The target is the lysozyme inhibitor LprI-like N-terminal domain-containing protein from Vibrio.

Target sequence: MLKYLFFIGFIFSSSASASASASASASASASANASDECDYTLPLGSIVACYENKNEESDAVLNKSYNDLKKLVMGSPYDDETKGVYWSNIVKSQKNWIQMRDSQCLAKGVFFENGTDLQRIEIKKCLFLSTEIRVLYLNEEILFIKNLP

Starting binder sequence: SALEVAQYLNKLVLDLFEAYMKGKVNSNAEEAKEVRELVNEVLDAIEEAFEADEEEMAELVEDIREEVQELIELLEEQGLDVDEDVPEAVAN

The predicted pose of the binder on its target:
Amino acid sequence: MLKYLFFIGFIFSSSASASASASASASASASANASDECDYTLPLGSIVACYENKNEESDAVLNKSYNDLKKLVMGSPYDDETKGVYWSNIVKSQKNWIQMRDSQCLAKGVFFENGTDLQRIEIKKCLFLSTEIRVLYLNEEILFIKNLP
Amino acid sequence: SALEVAQYLNKLVLDLFEAYMKGKVNSNAEEAKEVRELVNEVLDAIEEAFEADEEEMAELVEDIREEVQELIELLEEQGLDVDEDVPEAVAN
Repeated sequence: MLKYLFFIGFIFSSSASASASASASASASASANASDECDYTLPLGSIVACYENKNEESDAVLNKSYNDLKKLVMGSPYDDETKGVYWSNIVKSQKNWIQMRDSQCLAKGVFFENGTDLQRIEIKKCLFLSTEIRVLYLNEEILFIKNLP
Repeated sequence: SALEVAQYLNKLVLDLFEAYMKGKVNSNAEEAKEVRELVNEVLDAIEEAFEADEEEMAELVEDIREEVQELIELLEEQGLDVDEDVPEAVAN
């Protein structure tokens, strides 16, 4: 007789599936428990699809947080040069983060056999978890801007 | 049911491999290859069981259970503390 214990380990991934239609409904629960993980009792192809959907959702939340930060900065009382320098560096930061995330998750993927659903699961899980962490960073930046004098 | 056991074994293998990947920093290439090949063989067998009728699935699951036991033993030989990192593997 076997006993079940579930482990939650997290590396984030994104499939770049963000949608402009994610208006008022794009909020993600920050739970690190079973609700953030796909059901591993399912066939592997179903687990792949589950992480693909989680990536679509986290990409939508990421884009919303990024746009909210932009709106907050551009609406602040600072002069245009200050806002422009800040935002141009955030743009650069975001582009570099996307490249870093994608490279790190592809690197992890080489240890799984090419063309298998196991490889797809691990890469997509990595992208999802990384994107969730980035959302937290953007939300902290939003708080930083809000608290400026 | 045979389906429930196949589902359990599927999750167990995935959890075992994840624990192996997290816990193995310095495994040599041959050890890592041996684990990867056995994991893929077992997962392929489980996928076949998912597609089988109930009678065939029950037979496949018994063979898969033995292969999972071999996987657990292989991982323990390579230093994974299965009791601590994958407690569900030792519930029997």

All structures and changes in binding described here are computed predictions, not measurements.

## Candidate 1

What do the binder edits Q7L, Y8K and N92Q do together?

They are predicted to weaken binding greatly. In the starting design, Q7 on helix 1 rests against target T41, while binder Y8 and N92 make no lasting contact. The candidate has no reliable bound structure. Losing the glutamine is a plausible cause, but no edit is isolated.

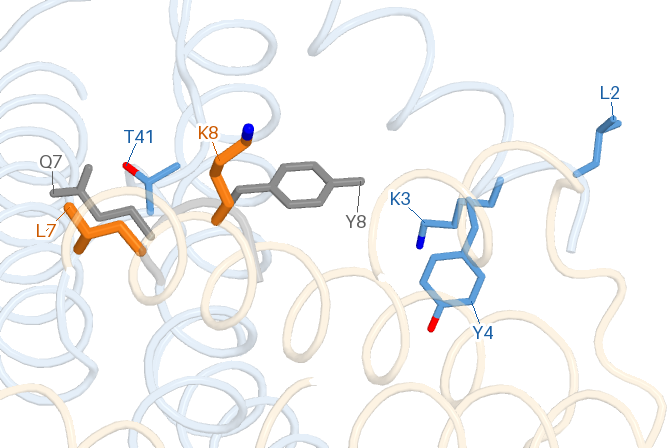
Q7L and Y8K with target L2, K3, Y4 and T41, showing old side chains in gray, new ones in orange and target residues in blue. Each close-up shows one of several predicted models, with close polar atoms joined by dashes; the text follows the consensus of the predictions, so the two can differ.

## Candidate 2

How does the starting design fare with Q7R, K11R and E88A?

It is predicted to bind far worse and cannot be placed confidently. Originally, binder Q7 and K11 both meet target T41, K11 also meets Y40, and E88 on helix 4 has no stable partner. Two bulky arginines may fit poorly against this target loop.

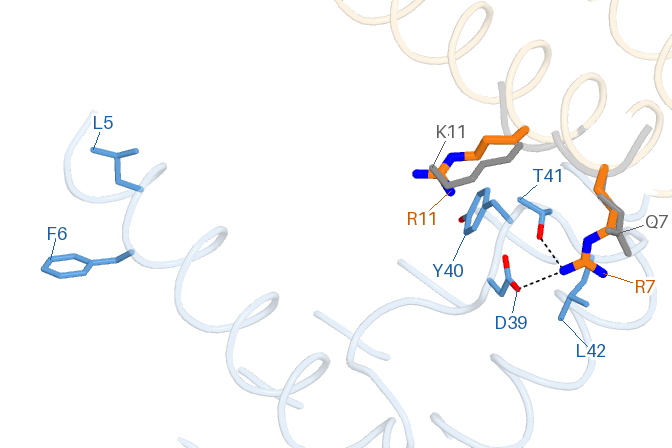
K11R and Q7R with target D39, Y40, T41 and L42.

## Candidate 3

What follows from N10R alone, on helix 1?

Predicted binding is much weaker, with no dependable pose. Binder N10 hydrogen-bonds to the backbone of target Y40 and L42. Its short amide can both donate and accept hydrogen bonds, in a geometry that the long arginine probably cannot reproduce.

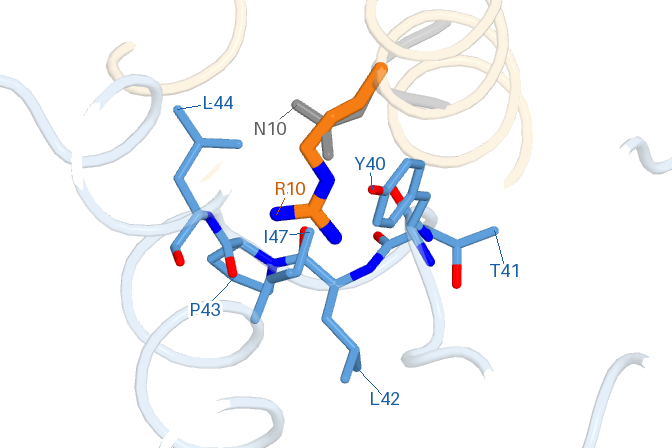
N10R laid onto the earlier pose, with target Y40, T41, L42 and L44.

## Candidate 4

What is the effect of pairing E47I with D85P?

The pair is predicted to weaken binding sharply, leaving the pose uncertain. Binder E47 on helix 2 hydrogen-bonds to the backbone of target L44, which an isoleucine side chain cannot do. Binder D85 has no regular contact, but proline could disturb helix 4, so either edit may be responsible.

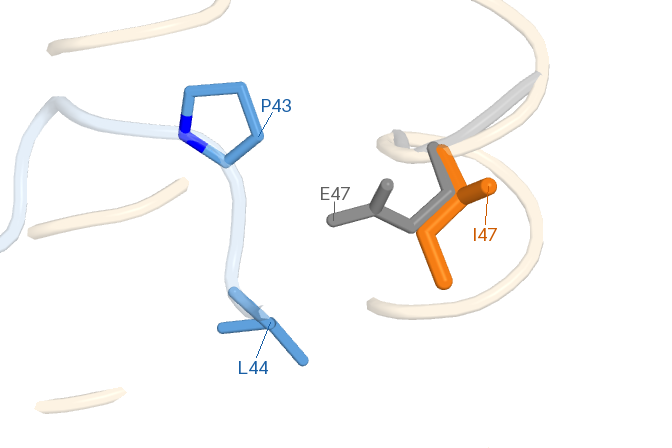
E47I laid onto the earlier pose, with target P43 and L44.

## Candidate 5

How do N10S, L12F and N40Q affect binding?

This candidate is predicted to bind much worse, and its placement is unresolved. Serine may be too short for the bonds binder N10 makes to the target backbone, while glutamine may misalign the hydrogen bond from binder N40 to target E113. Binder L12 has no consistent contact to lose.

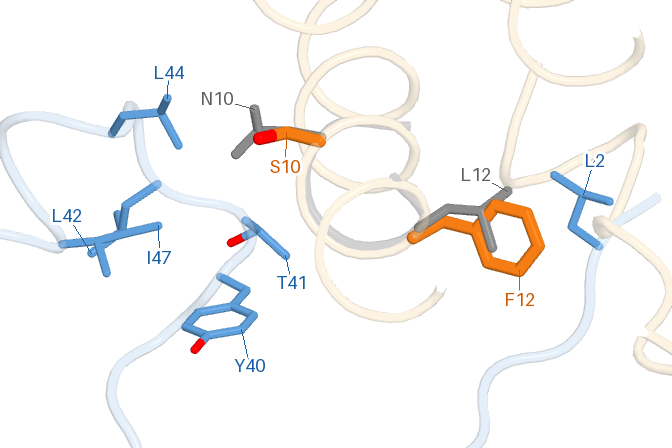
N10S and L12F laid onto the earlier pose, with target Y40, T41 and L42.

## Candidate 6

What happens with D15H, R36K and L43D?

A large loss of binding is predicted, without a trustworthy pose. The original contacts are all faint: binder D15 with target Y40, R36 with F111, and L43 with L44 and L118. Placing aspartate's charge beside two target leucines seems costly, though it is never tested alone.

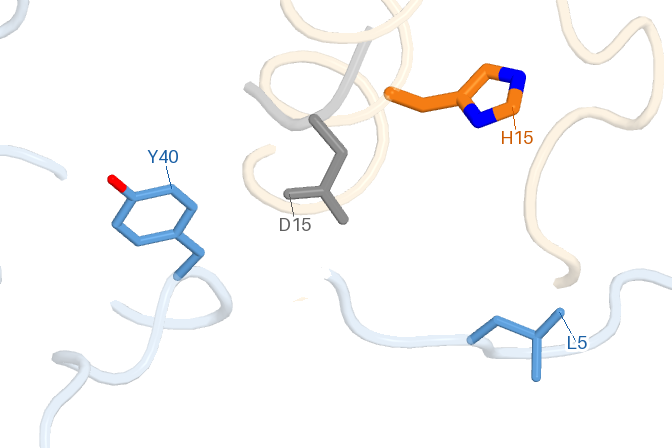
D15H laid onto the earlier pose, with target L5 and Y40.

## Candidate 7

Where does K11M leave the design?

It is predicted to bind about as well as before, so the starting design remains the current lead. The pose shifts, but methionine lies against target Y40 and T41 as lysine does. This suggests that the long, flexible chain matters more here than the charge.

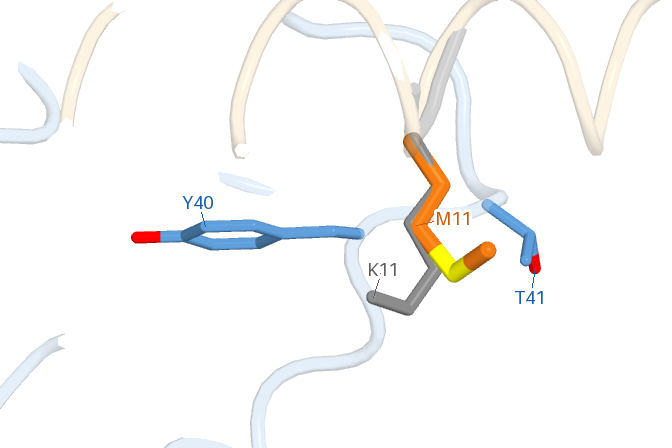
K11M with target Y40 and T41, the old binder laid onto the new pose.

## Candidate 8

What comes of K22Q on helix 1 and D81E in a loop?

These edits are predicted to strengthen binding, and both are carried into the current lead. Neither position holds a contact with the target before or after. The binder shifts and its M21 gains contact with target F112, which may help, but the contacts do not explain how the edits bring that about.

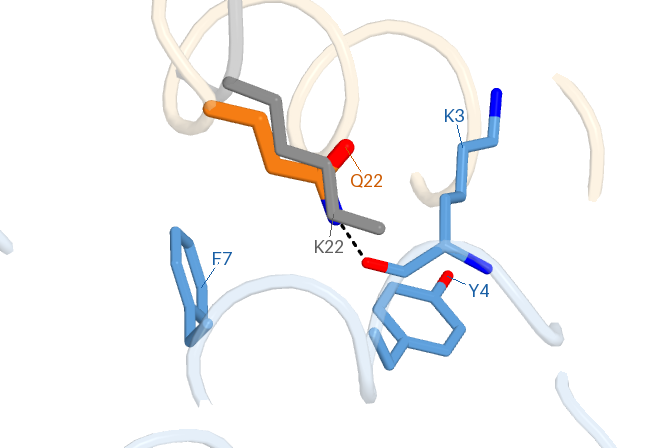
K22Q with target K3, Y4 and F7, the old binder laid onto the new pose.

## Candidate 9

How does the current lead respond to E47P and F50N?

It is predicted to bind far worse, with no convincing placement. Beforehand, binder E47 sits against target P43 and L44 and bonds to the L44 backbone, while binder F50 covers P43. Proline cannot make that bond and may bend helix 2, and asparagine lacks the ring's nonpolar surface.

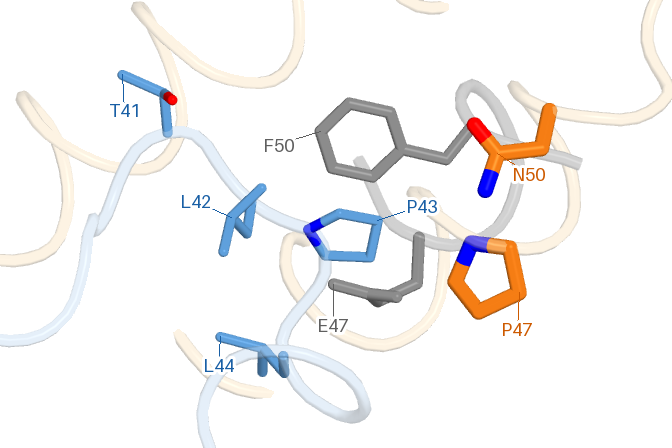
E47P and F50N laid onto the earlier pose, with target L42, P43 and L44.

## Candidate 10

What does the loop edit G23S do?

It is predicted to weaken binding. The pose moves, yet neither residue steadily engages the target, so the contacts offer no explanation. Glycine may allow a backbone turn that serine adopts less easily.

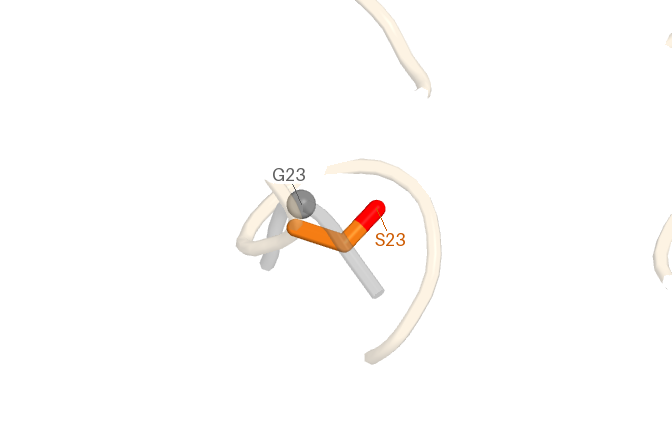
G23S, with no target residue near enough to draw.

## Candidate 11

What results from combining D15E, F17Y and R36K?

The candidate is predicted to bind far better and becomes the current lead. Binder E15 still only grazes target Y40, and Y17 keeps the ring contacts with target F112 and L118. Binder K36 now lies against target E113, where arginine only brushes F111.

The unedited binder E18 also gains a hydrogen bond to target Y40 and contacts with Y40 and E122. These additions may explain the gain, but no single edit can be credited.

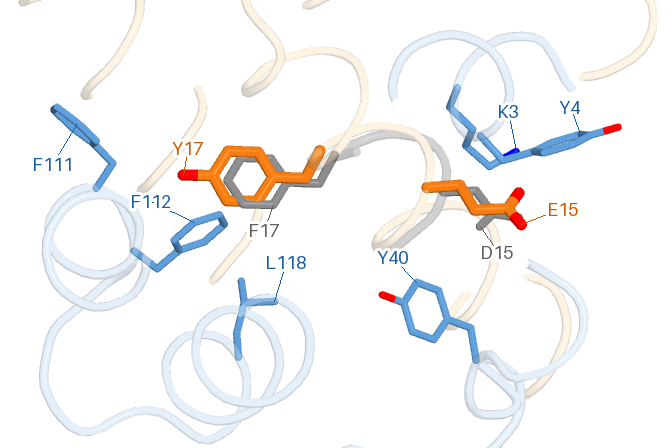
F17Y and D15E with target Y40, F111, F112 and L118.

## Candidate 12

How does E18H on helix 1 compare with the current lead?

Binding is predicted to be much weaker. Binder E18 hydrogen-bonds to target Y40 and forms a salt bridge with K125, despite sitting near the like-charged E122. Histidine only skims target E122 and K125 in a shifted pose. Losing those polar bonds probably outweighs a new contact between binder E47 and target L44.

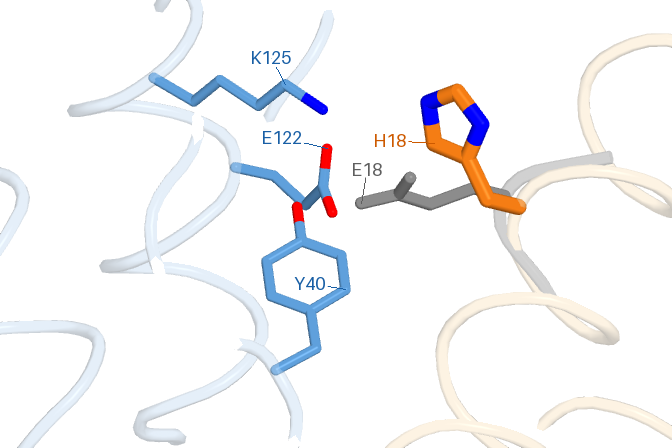
E18H with target Y40, E122 and K125.

## Candidate 13

What if L14G and N40L are made together?

They are predicted to weaken binding severely, and no reliable pose emerges. Binder L14 nestles against target Y40 and L44, and binder N40 meets target E113. Glycine removes a nonpolar side chain and may loosen helix 1, while leucine offers the target's glutamate no polar partner.

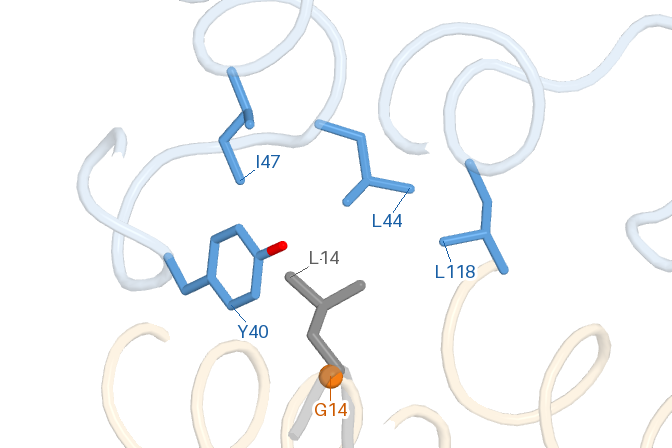
L14G laid onto the earlier pose, with target Y40, L44, I47 and L118.

## Candidate 14

How do K24Y, K36R and F50T play out?

The design is predicted to bind much worse, with its position unsettled. In the current lead, loop residue K24 has no persistent contact, K36 meets target E113, and F50 meets target P43. Restoring arginine or removing the aromatic ring could each hurt, but the edits cannot be separated.

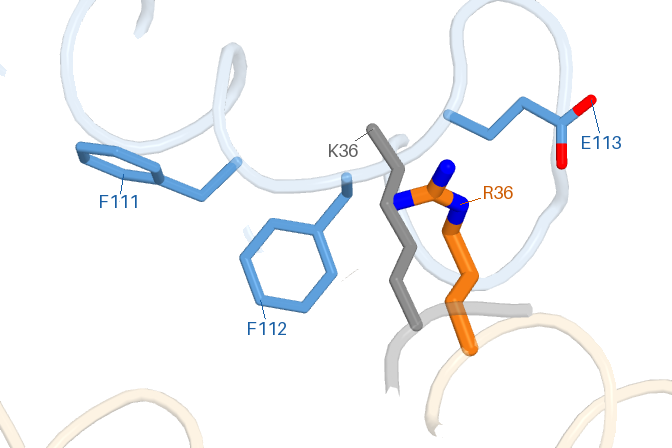
K36R with target F111, F112 and E113.

## Candidate 15

What changes with E47Q on helix 2?

This edit is predicted to strengthen binding and joins the current lead. By this stage, binder E47 only brushes target P43 and L44. Glutamine settles against L44 and restores the backbone hydrogen bond, while the shifted pose brings binder F50 against target L42. A neutral amide may suit this nonpolar patch better than a charge does.

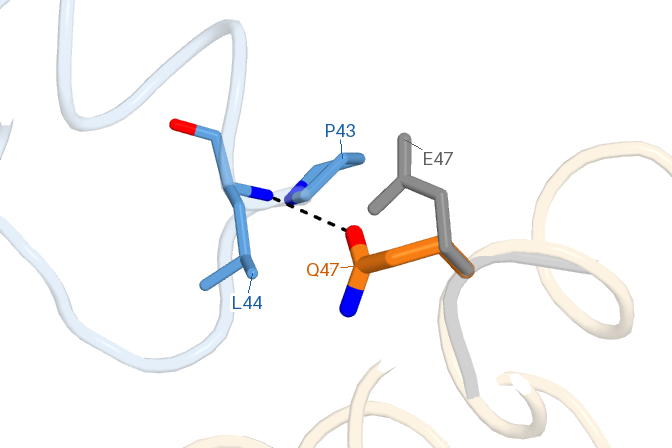
E47Q with target P43 and L44, the old binder laid onto the new pose.

## Candidate 16

What about the opposite exchange on helix 1, Q7E?

Far weaker binding is predicted. Both side chains touch target T41, but the pose moves and binder F50 loses target L42. Binder Y17 gains a hydrogen bond to the target's F111 backbone, and K36 and L43 gain contacts with target F112 and L118, respectively. These contacts do not explain so large a drop, though a charge beside T41 may be costly.

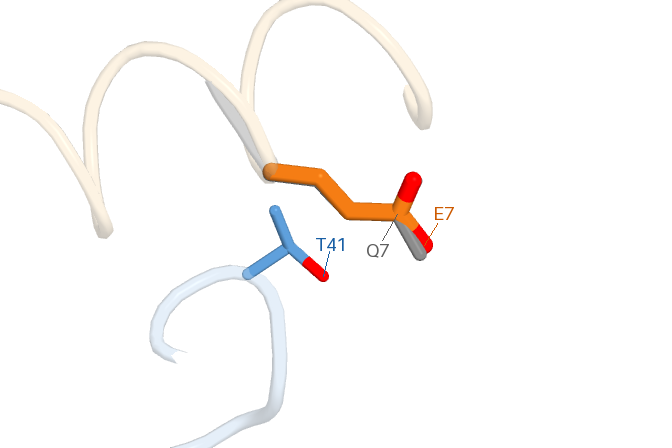
Q7E with target T41, the old binder laid onto the new pose.

## Candidate 17

How does the design fare with K11F?

It is predicted to bind worse, so lysine stays. Phenylalanine keeps the contacts with target Y40 and T41 and the backbone-to-backbone bond to Y40, and binder E15 gains contact with Y40 as the pose shifts. No lost contact accounts for the result, but a rigid ring may fit less comfortably than lysine or methionine.

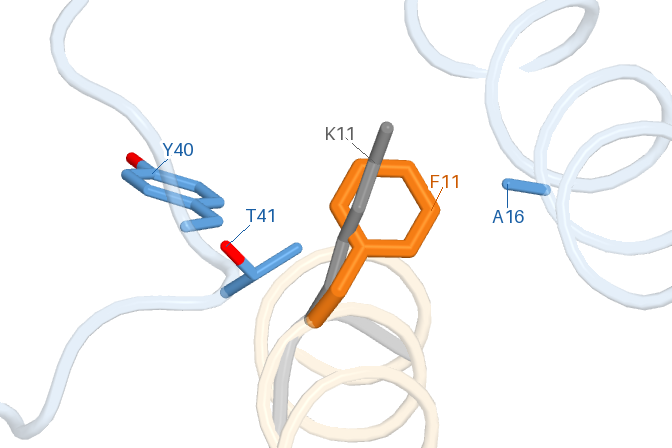
K11F with target Y40 and T41, the old binder laid onto the new pose.

## What the predictions favor

The best design carries D15E, F17Y, K22Q, R36K, E47Q and D81E, and is predicted to bind far better than the start, with a confidently modelled interface.

Final binder sequence: SALEVAQYLNKLVLELYEAYMQGKVNSNAEEAKEVKELVNEVLDAIQEAFEADEEEMAELVEDIREEVQELIELLEEQGLEVDEDVPEAVAN

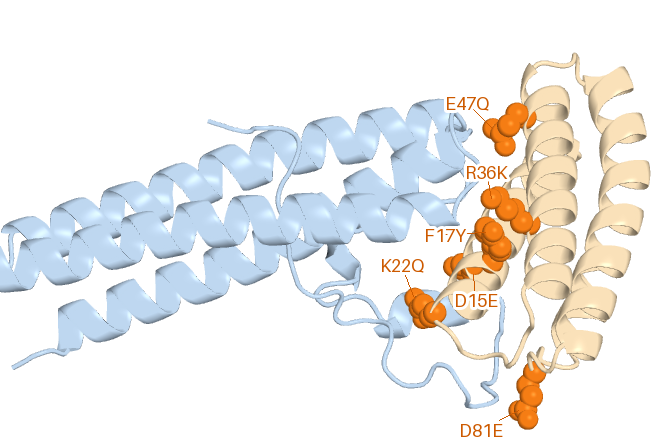
The final complex, with the target pale blue, the binder pale orange and side chains that differ from the start as orange spheres.

Along the target's Y40 to L44 stretch, the predictions favor neutral amides at binder positions 7, 10 and 47, the last two bonding to the target backbone. Around them, they favor a flexible chain at 11 and nonpolar L14, L43 and F50.

Across target F111, F112 and L118, the favored binder offers an aromatic ring at 17 and methionine at 21, although 21 is never varied. Its E18 and K36 pair with the opposite charges of target K125 and E113.

Single edits argue against glutamate at 7, arginine at 10, phenylalanine at 11, histidine at 18 and serine at 23. Combined edits suggest, less firmly, avoiding prolines in the helices and small or polar replacements at 14, 43 and 50.